# Editing an antibody Fv against Mini-ribonuclease 3

A helical arginine on Mini-ribonuclease 3, from Clostridiaceae, meets both a glutamate and an aromatic ring of the starting antibody. Around it lie a basic stretch, an exposed leucine and cysteine, and a pair of acidic residues.

Target sequence: MEFNLLKSSFTKQEAKNLNPLVLAFVGDAIYEVFIRTYIVNENRNMHVHKLHIEVVSFVKAHAQSEFIKELLKDLNEEELSIYKRGRNSKSGTVPKNADLCEYRSATGFEALFGYLYLTEQNDRINYFINRIIKIKIGE

Starting antibody: VH: QVQLQESGPGLVEPSGTLSLTCAVSGGSIDSDYFWTWVRQTPGTGLEWIGEINVDENTFYNPSLKSRVTISVDKSKNQFSLKLSSVIAADTAAYYCARWDGIIGGLDYWGQGTLVTVSS VL: DIQMTQSPSSLSASVGDRVSITCRASQNIRKRLNWYQQKPGKAPKLLINAATNLQSGVPSRVSGSGSGTDFTLTISSLQSEDFATYYCQQYYRLPFTFGQGTKVEIK

This is the structural model for those sequences.
Amino acid sequence: MEFNLLKSSFTKQEAKNLNPLVLAFVGDAIYEVFIRTYIVNENRNMHVHKLHIEVVSFVKAHAQSEFIKELLKDLNEEELSIYKRGRNSKSGTVPKNADLCEYRSATGFEALFGYLYLTEQNDRINYFINRIIKIKIGE
Amino acid sequence: QVQLQESGPGLVEPSGTLSLTCAVSGGSIDSDYFWTWVRQTPGTGLEWIGEINVDENTFYNPSLKSRVTISVDKSKNQFSLKLSSVIAADTAAYYCARWDGIIGGLDYWGQGTLVTVSS
Amino acid sequence: DIQMTQSPSSLSASVGDRVSITCRASQNIRKRLNWYQQKPGKAPKLLINAATNLQSGVPSRVSGSGSGTDFTLTISSLQSEDFATYYCQQYYRLPFTFGQGTKVEIK
């Protein structure tokens, strides 16, 4: 049976039943794919080391925490619930240099993207990614 | 207005279990906060014991982790503390409090209750 | 664990005096620092969150400053109701930890 990486078949109910840390696990990867694709497209001649630096500025916990503060007003009730469950989750150890509040917020941020991806809400993902880009450029 | 009130036995025998309940009124424990226990002694000052959130995830001070259990009863609008194998050093004033994760602070506190571990 | 050290342990001052209490963290905690006031027989009361944000109902003579490892609580004109013990608290990492307290006595 062939695996299709471009299609996820979770219903909303199935995705909501997943552990929020599993959602964040998926969201971490998917958010980074979108950001890496954007950064490469905007910087077609940049060396990979510099591309990595640019990507980190979008995906580190501090950045995700700041982005979600701006996005909170745009979340619908369902999205807000998923974000909060991720934020409230008990992960392993917080990285030594990570701010607890930012780490919790980043986990919720990633859970949101994981949820949207697994349920194929690509219009919402595109909306949030475009908002994040505008926030970052306006800095 | 949100109010928190501790209750439970004020005297516990050594190696027994300290058991306290915090009743919440004027607000819901189902609300998205971290429900917290803190204790205070003249010698050690204020010590964060741990917290529980609406999803029942618990976070404990590592110094107490092997002996502490925090739980929530949503139907009674209460959360509780159990501290097992108590010793004289566990004699303290015990407070329940609410951690507001948005502003970052313990914004409502109970009045506190003294628990003495008999010697 | 992040240690929080307050200075001084106690001080005596007159009504109208400017007093400052310092709190030092054993590592960088950015602005993840709260100040609490505790009067005898009462629970602590949150005065300031995030190093500088004054809570509702707290008089404007109370202020907080600092970031990183060094933080200050200032009362610009001490009043009789400011007699209390003051605690700092970090929330940068679990477990949350408090300073040992500063007792402010009014002459």

All structures and binding changes here are computed predictions, not laboratory measurements. HC and LC mark the antibody's heavy and light chains, each numbered sequentially, and residues without a chain label belong to the target. Each step edits the parent sequence, meaning the best design so far.

## HC Asp55Glu + Thr58Ala

HC Asp55 hydrogen-bonds to Asn88, and the HC Thr58 backbone bonds to Lys90. What follows from lengthening the acid and trimming the threonine?

The pair is predicted to improve binding and is carried forward. HC Ala58 keeps the backbone bond, while HC Glu55 only grazes Arg85 and Asn88. HC Asp32 loses its bond to Asn88, but HC Ser31 now rests against Lys84 and bonds through its backbone to Arg87 and Asn88. The benefit may come from this neighbouring loop settling differently.

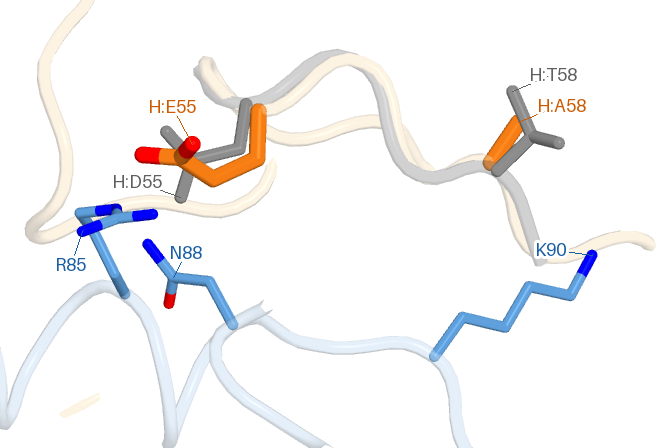
HC Asp55Glu + Thr58Ala near Arg85, Asn88 and Lys90, with old side chains gray, new ones orange and target residues blue. In every panel, a dashed line is a polar contact in that particular model; the text follows the consensus of the predictions, so the two can differ.

## HC Asp32Val + Asn57Thr + LC Tyr92Trp + Leu94Ile

HC Asp32 forms a salt bridge with Lys84, and HC Asn57 contacts Asn88 and Lys90. LC Tyr92 runs along Asn97 to Leu100, where LC Leu94 also sits. Can more hydrophobic residues serve here?

Together they are predicted to impair binding severely, and the parent sequence stays. No reliable pose emerges, so the new contacts are unknown. Removing polar partners while reshaping the packing around Leu100 may be too disruptive.

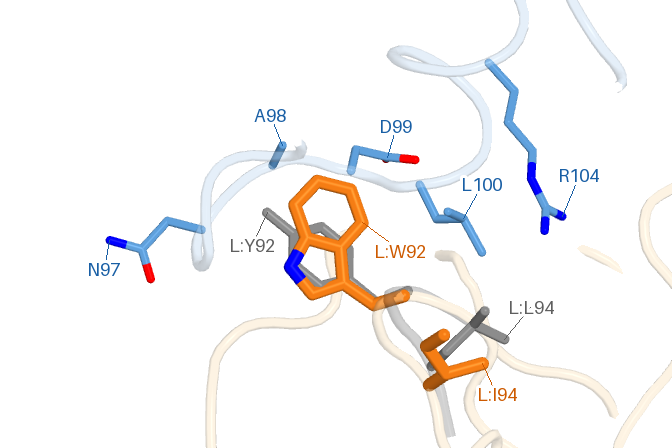
LC Tyr92Trp + Leu94Ile laid onto the earlier pose, beside Asn97, Ala98, Asp99 and Leu100.

## HC Ser31Glu + Glu55Arg + Phe59Ser + LC Arg30Phe

HC Ser31 contacts Lys84, Arg87 and Asn88, HC Glu55 lies near Arg85, and HC Phe59 leans on Lys90. LC Arg30 pairs with Asp99 and Glu102. How does redistributing charges and rings fare?

A large loss of binding is predicted, and the edits are dropped. The complex cannot be placed with confidence. Plausible causes include a positive charge facing Arg85 and the missing ring beside Lys90.

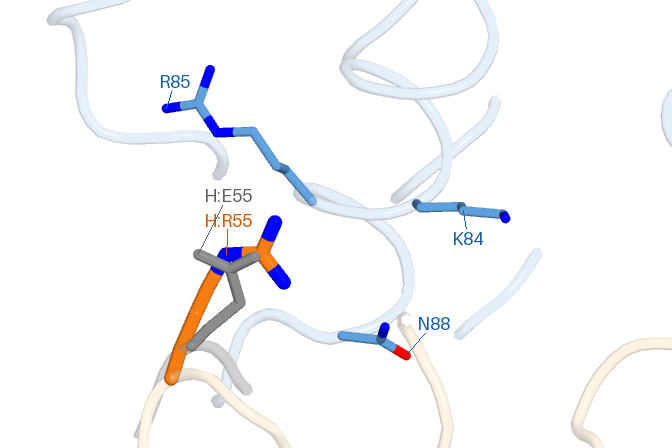
HC Glu55Arg with Lys84, Arg85 and Asn88.

## HC Asn53Ser + Glu55Asp + Ala58Thr + Phe59Tyr

HC Asn53 bonds to the backbone of Asn88, which HC Glu55 brushes, while HC Ala58 and Phe59 contact Lys90. What if the first step is reversed alongside two conservative edits?

This combination is predicted to impair binding greatly and is discarded. HC Ser53 touches Asn88 without the hydrogen bond, HC Asp55 scarcely reaches Arg85, and LC Tyr92 leaves Ala98. HC Tyr59 does add a bond to the Ser89 backbone. Undoing the earlier gain may contribute, but the contacts do not explain so large a loss.

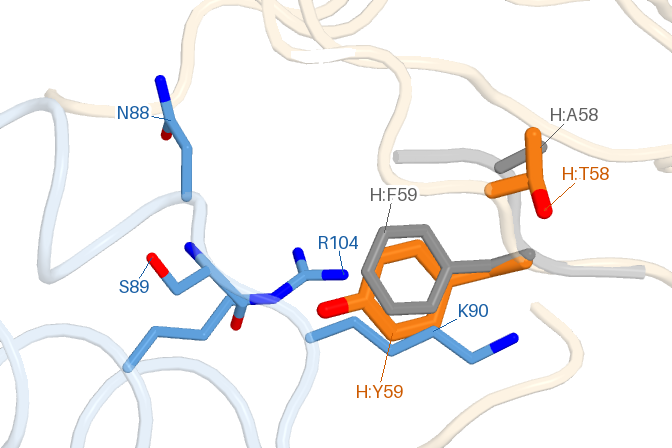
HC Phe59Tyr + Ala58Thr with Asn88, Ser89, Lys90 and Arg104.

## HC Gly101Trp

HC Gly101, in the third heavy-chain binding loop, has no stable contact with the target. What does the largest side chain do there?

Tryptophan is predicted to improve binding and joins the parent sequence. It lies against Arg87, Cys101 and Arg104. Elsewhere, HC Glu55 gains a hydrogen bond to Asn88, and HC Asn53 loses its packing there. The indole probably fills vacant space, offering a broad face that suits both flat, charged arginine groups and a nonpolar cysteine.

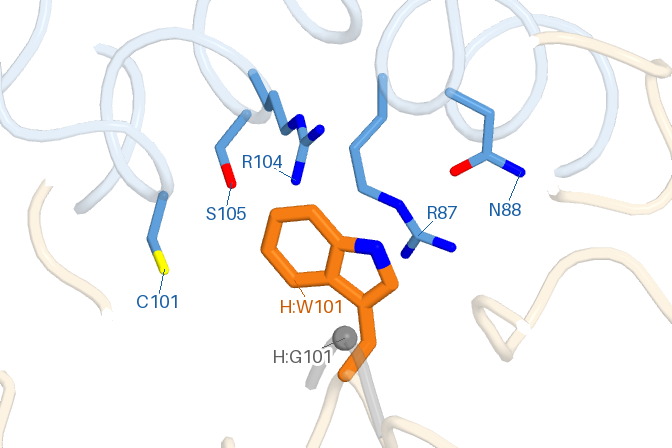
HC Gly101Trp among Arg87, Asn88, Cys101, Arg104 and Ser105.

## HC Ser31Leu + Asn53Ser + Phe59Trp + LC Arg93Gln

HC Ser31 sits against Lys84 and HC Phe59 against Lys90. HC Asn53 and LC Arg93 bond to the backbones of Asn88 and Lys96, respectively. What comes of enlarging the first two and shortening the others?

Binding is predicted to improve, and all four edits are kept. HC Leu31 spans Ser81, Lys84 and Arg85 with its backbone bonds intact, and HC Trp59 covers Ser89, Lys90 and Arg104. LC Gln93 bonds to the Lys96 and Ala98 backbones, while HC Ser53 only skims Asn88. HC Glu55 trades Asn88 for a salt bridge with Arg85. Wider packing against the long basic side chains is a likely benefit, though this step isolates no edit.

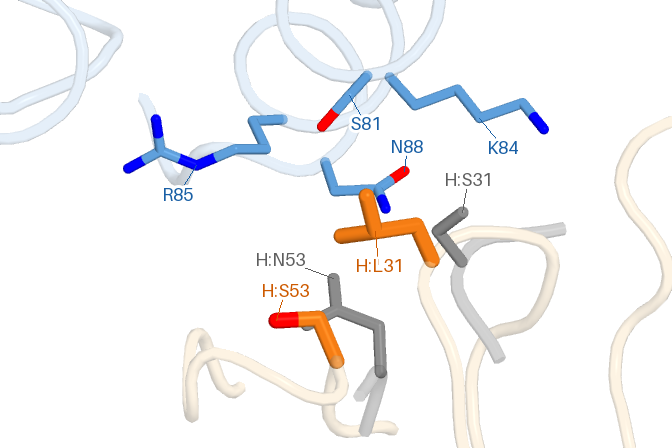
HC Ser31Leu + Asn53Ser with Ser81, Lys84, Arg85 and Asn88.

## LC Gln93Arg

LC Gln93 bonds to the backbone at Lys96 and Ala98. Does restoring arginine matter?

Predicted binding is essentially unchanged, so glutamine stays. Arginine retains only the Lys96 bond, which suggests that the Ala98 bond adds little and that the previous gain came mainly from the heavy chain.

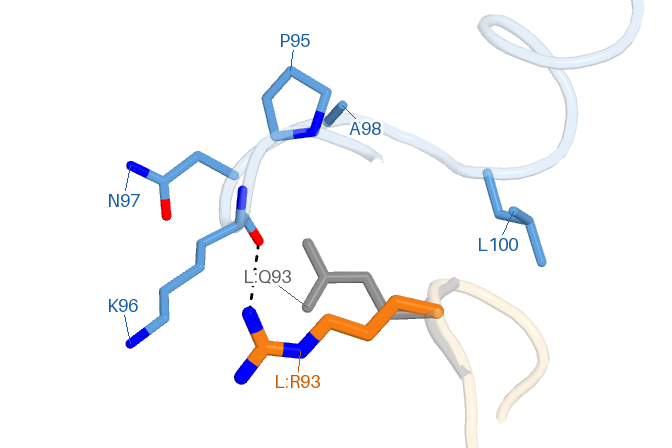
LC Gln93Arg beside Pro95, Lys96, Asn97 and Ala98.

## HC Trp59Phe + Trp101Gly

Both tryptophans touch Arg104, with HC Trp59 also covering Ser89 and Lys90, and HC Trp101 covering Arg87 and Cys101. What happens when both revert?

The reversal is predicted to impair binding, and the tryptophans remain. HC Phe59 reaches only Lys90, and HC Gly101 hardly meets Arg87. Lost packing is the likely cause, consistent with the earlier gain at HC 101, although the share due to HC 59 is unresolved.

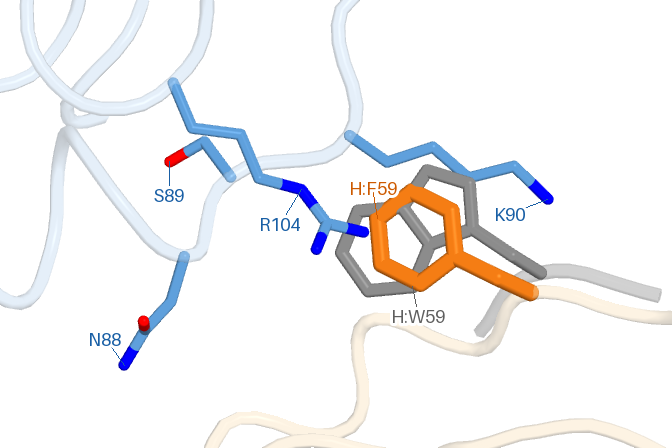
HC Trp59Phe with Asn88, Ser89, Lys90 and Arg104.

## LC Arg30Thr

LC Arg30 makes salt bridges with Asp99 and Glu102. How does a short, neutral residue compare?

Threonine is predicted to leave binding about the same, and the parent sequence keeps arginine. Both bridges vanish, leaving a faint contact with Asp99. Such bridges may bring little net benefit because charged groups must shed water to pair, and LC Arg32 already partners Asp99.

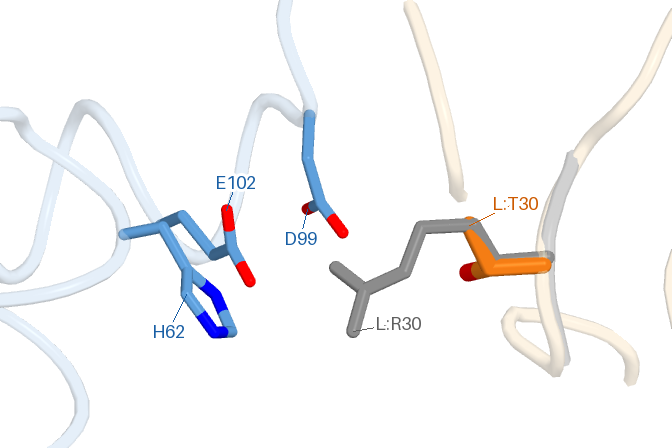
LC Arg30Thr near His62, Asp99 and Glu102.

## HC Leu31Tyr + Phe34Pro + Ala58Leu + LC Arg30Lys

HC Leu31 covers Ser81, Lys84 and Arg85, and HC Phe34 meets Asn88 and Arg104. HC Ala58 bonds to Lys90, and LC Arg30 bridges the acidic pair. What results from replacing all four?

The set is predicted to impair binding sharply and is not kept. HC Tyr31 retains only Arg85 packing and the Asn88 backbone bond, HC Pro34 scarcely reaches Arg104, and HC Asn57 loses its bond to Asn88. HC Leu58 and LC Lys30 preserve the old contacts, pointing suspicion at the first heavy-chain loop, where proline removes an aromatic ring and may distort the backbone.

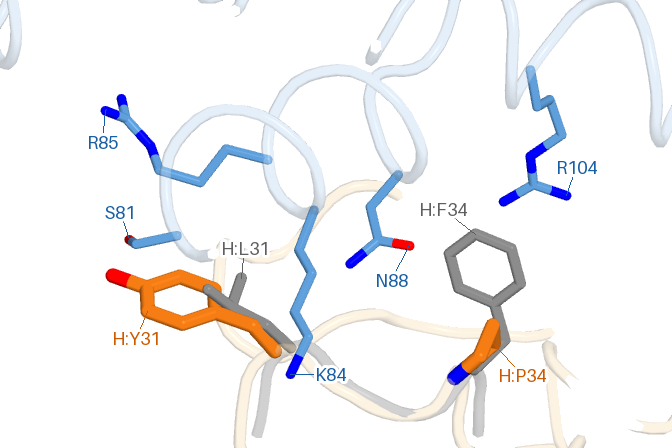
HC Leu31Tyr + Phe34Pro with Ser81, Lys84, Arg85, Asn88 and Arg104.

## LC Arg30Lys + Phe96Asp

LC Arg30 pairs with Asp99 and Glu102, while LC Phe96 rests on Leu100. What do lysine and aspartate do in their places?

They are predicted to impair binding, leaving the parent sequence unchanged. LC Lys30 keeps both salt bridges, but LC Asp96 makes no lasting contact. Replacing a hydrophobic neighbour of Leu100 with a charge is the likelier cause.

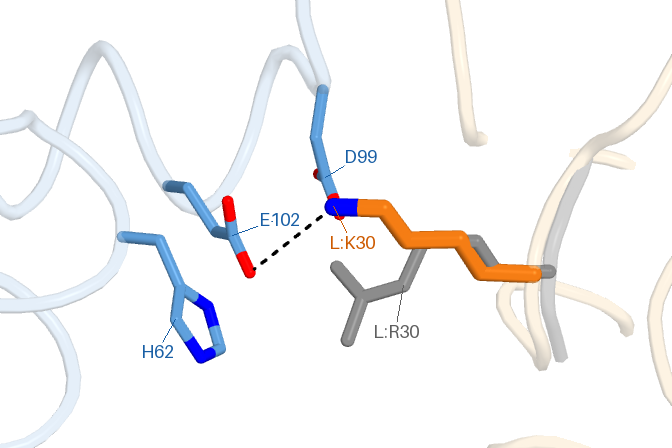
LC Arg30Lys near His62, Asp99 and Glu102.

## HC Asp30Thr + LC Arg30Asn

HC Asp30 has no regular target partner, whereas LC Arg30 engages the acidic pair. Does neutralizing both change anything?

Doing so is predicted to impair binding, and neither edit is retained. HC Thr30 still lacks a partner, and LC Asn30 just brushes Asp99. HC Leu31 loses its contacts with Lys84, Arg85 and Arg87, while HC Asp32 gains contacts with Lys84, Arg87 and Asn88. Since the LC 30 bridges seemed dispensable earlier, a shift in the heavy-chain loop may be responsible.

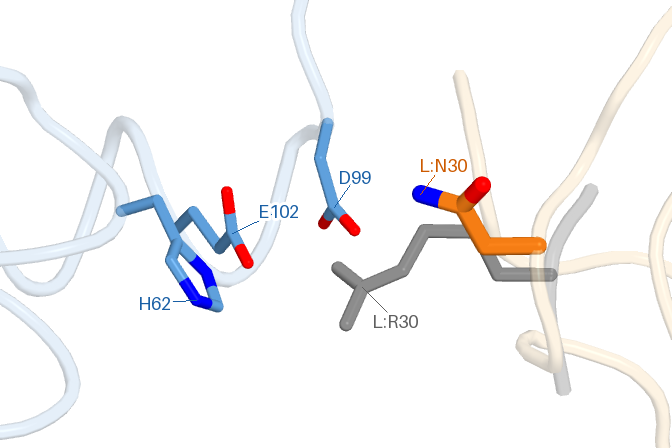
LC Arg30Asn near His62, Asp99 and Glu102.

## HC Asp32Leu + Phe34Met + LC Arg30Pro + Arg32His

HC Asp32 pairs with Lys84, and HC Phe34 touches Asn88 and Arg104. Both LC arginines bridge to Asp99, with LC Arg30 also reaching Glu102 and LC Arg32 touching Cys101. How does a less charged surface fare?

It is predicted to impair binding heavily and is set aside. Without a dependable pose the cause is uncertain, though removing charged partners on both chains could plausibly unseat the antibody.

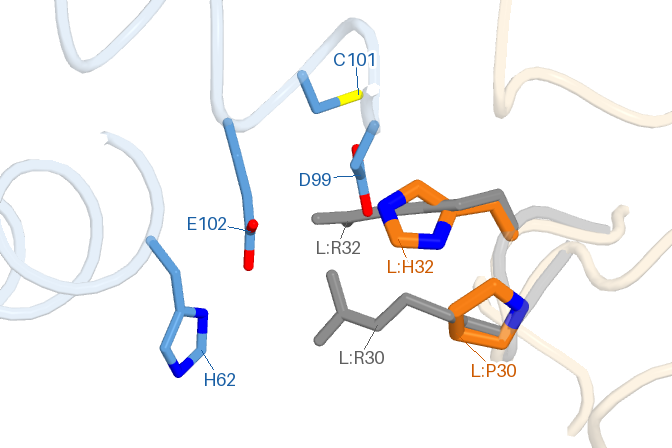
LC Arg32His + Arg30Pro laid onto the earlier pose, near His62, Asp99, Cys101 and Glu102.

## HC Asp30Asn + Leu31Tyr + Phe34Leu + LC Arg30Asn

HC Asp30 lacks a stable contact, HC Leu31 covers Ser81, Lys84 and Arg85, and HC Phe34 meets Asn88 and Arg104. LC Arg30 bridges the acidic pair. What follows from this set of replacements?

The edits are predicted to impair binding, so the parent sequence stands. HC Tyr31 keeps its backbone bonds but loses Arg85, and HC Leu34 only skims its partners. HC Asn30 remains unengaged, and LC Asn30 hardly reaches Asp99. Thinner packing at HC 31 and 34 is a reasonable explanation.

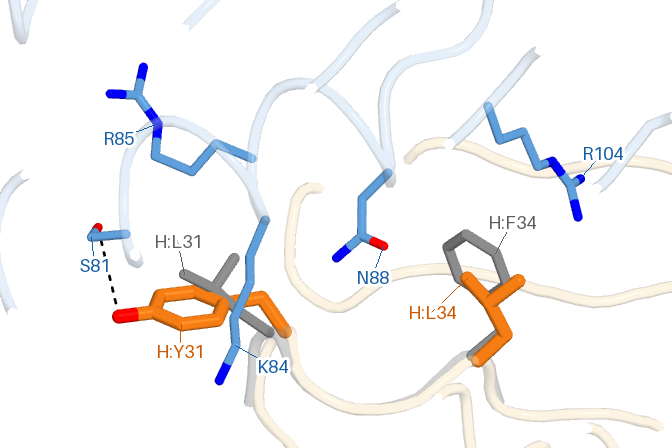
HC Leu31Tyr + Phe34Leu with Ser81, Lys84, Arg85, Asn88 and Arg104.

## The resulting design and the target's preferences

The best design comes from the sixth step and is predicted to bind far better than the start, with a confidently modelled interface. It carries HC Ser31Leu + Asn53Ser + Asp55Glu + Thr58Ala + Phe59Trp + Gly101Trp + LC Arg93Gln.

Final sequence: VH: QVQLQESGPGLVEPSGTLSLTCAVSGGSIDLDYFWTWVRQTPGTGLEWIGEISVEENAWYNPSLKSRVTISVDKSKNQFSLKLSSVIAADTAAYYCARWDWIIGGLDYWGQGTLVTVSS VL: DIQMTQSPSSLSASVGDRVSITCRASQNIRKRLNWYQQKPGKAPKLLINAATNLQSGVPSRVSGSGSGTDFTLTISSLQSEDFATYYCQQYYQLPFTFGQGTKVEIK

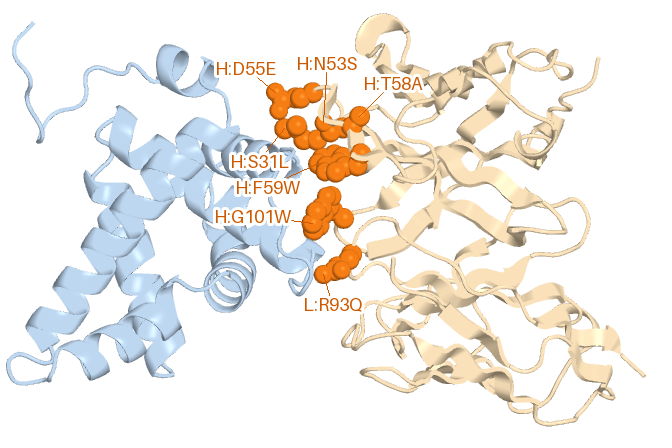
The final complex, with the target pale blue, the antibody pale orange and side chains that differ from the start as orange spheres.

The predictions favor aromatic rings around Arg104: tryptophan at HC 101, which has the clearest evidence, along with HC Trp59 and Phe34. On the basic helix they favor leucine at HC 31, while acids at HC 32, 55 and 51 pair with Lys84, Arg85 and Arg104, respectively. HC Asn57 bonds to the Asn88 backbone, and alanine suffices for the backbone contact at HC 58.

On the light chain, the favored design keeps hydrophobic LC Leu94 and Phe96 against Leu100, LC Tyr92 along the adjoining loop, and LC Arg32 beside Asp99. LC 30 tolerates threonine and LC 93 tolerates arginine. Judging from combined edits, the predictions disfavor shrinking the aromatic cluster, putting proline at HC 34, placing a charge at LC 96, or stripping several charge pairs at once.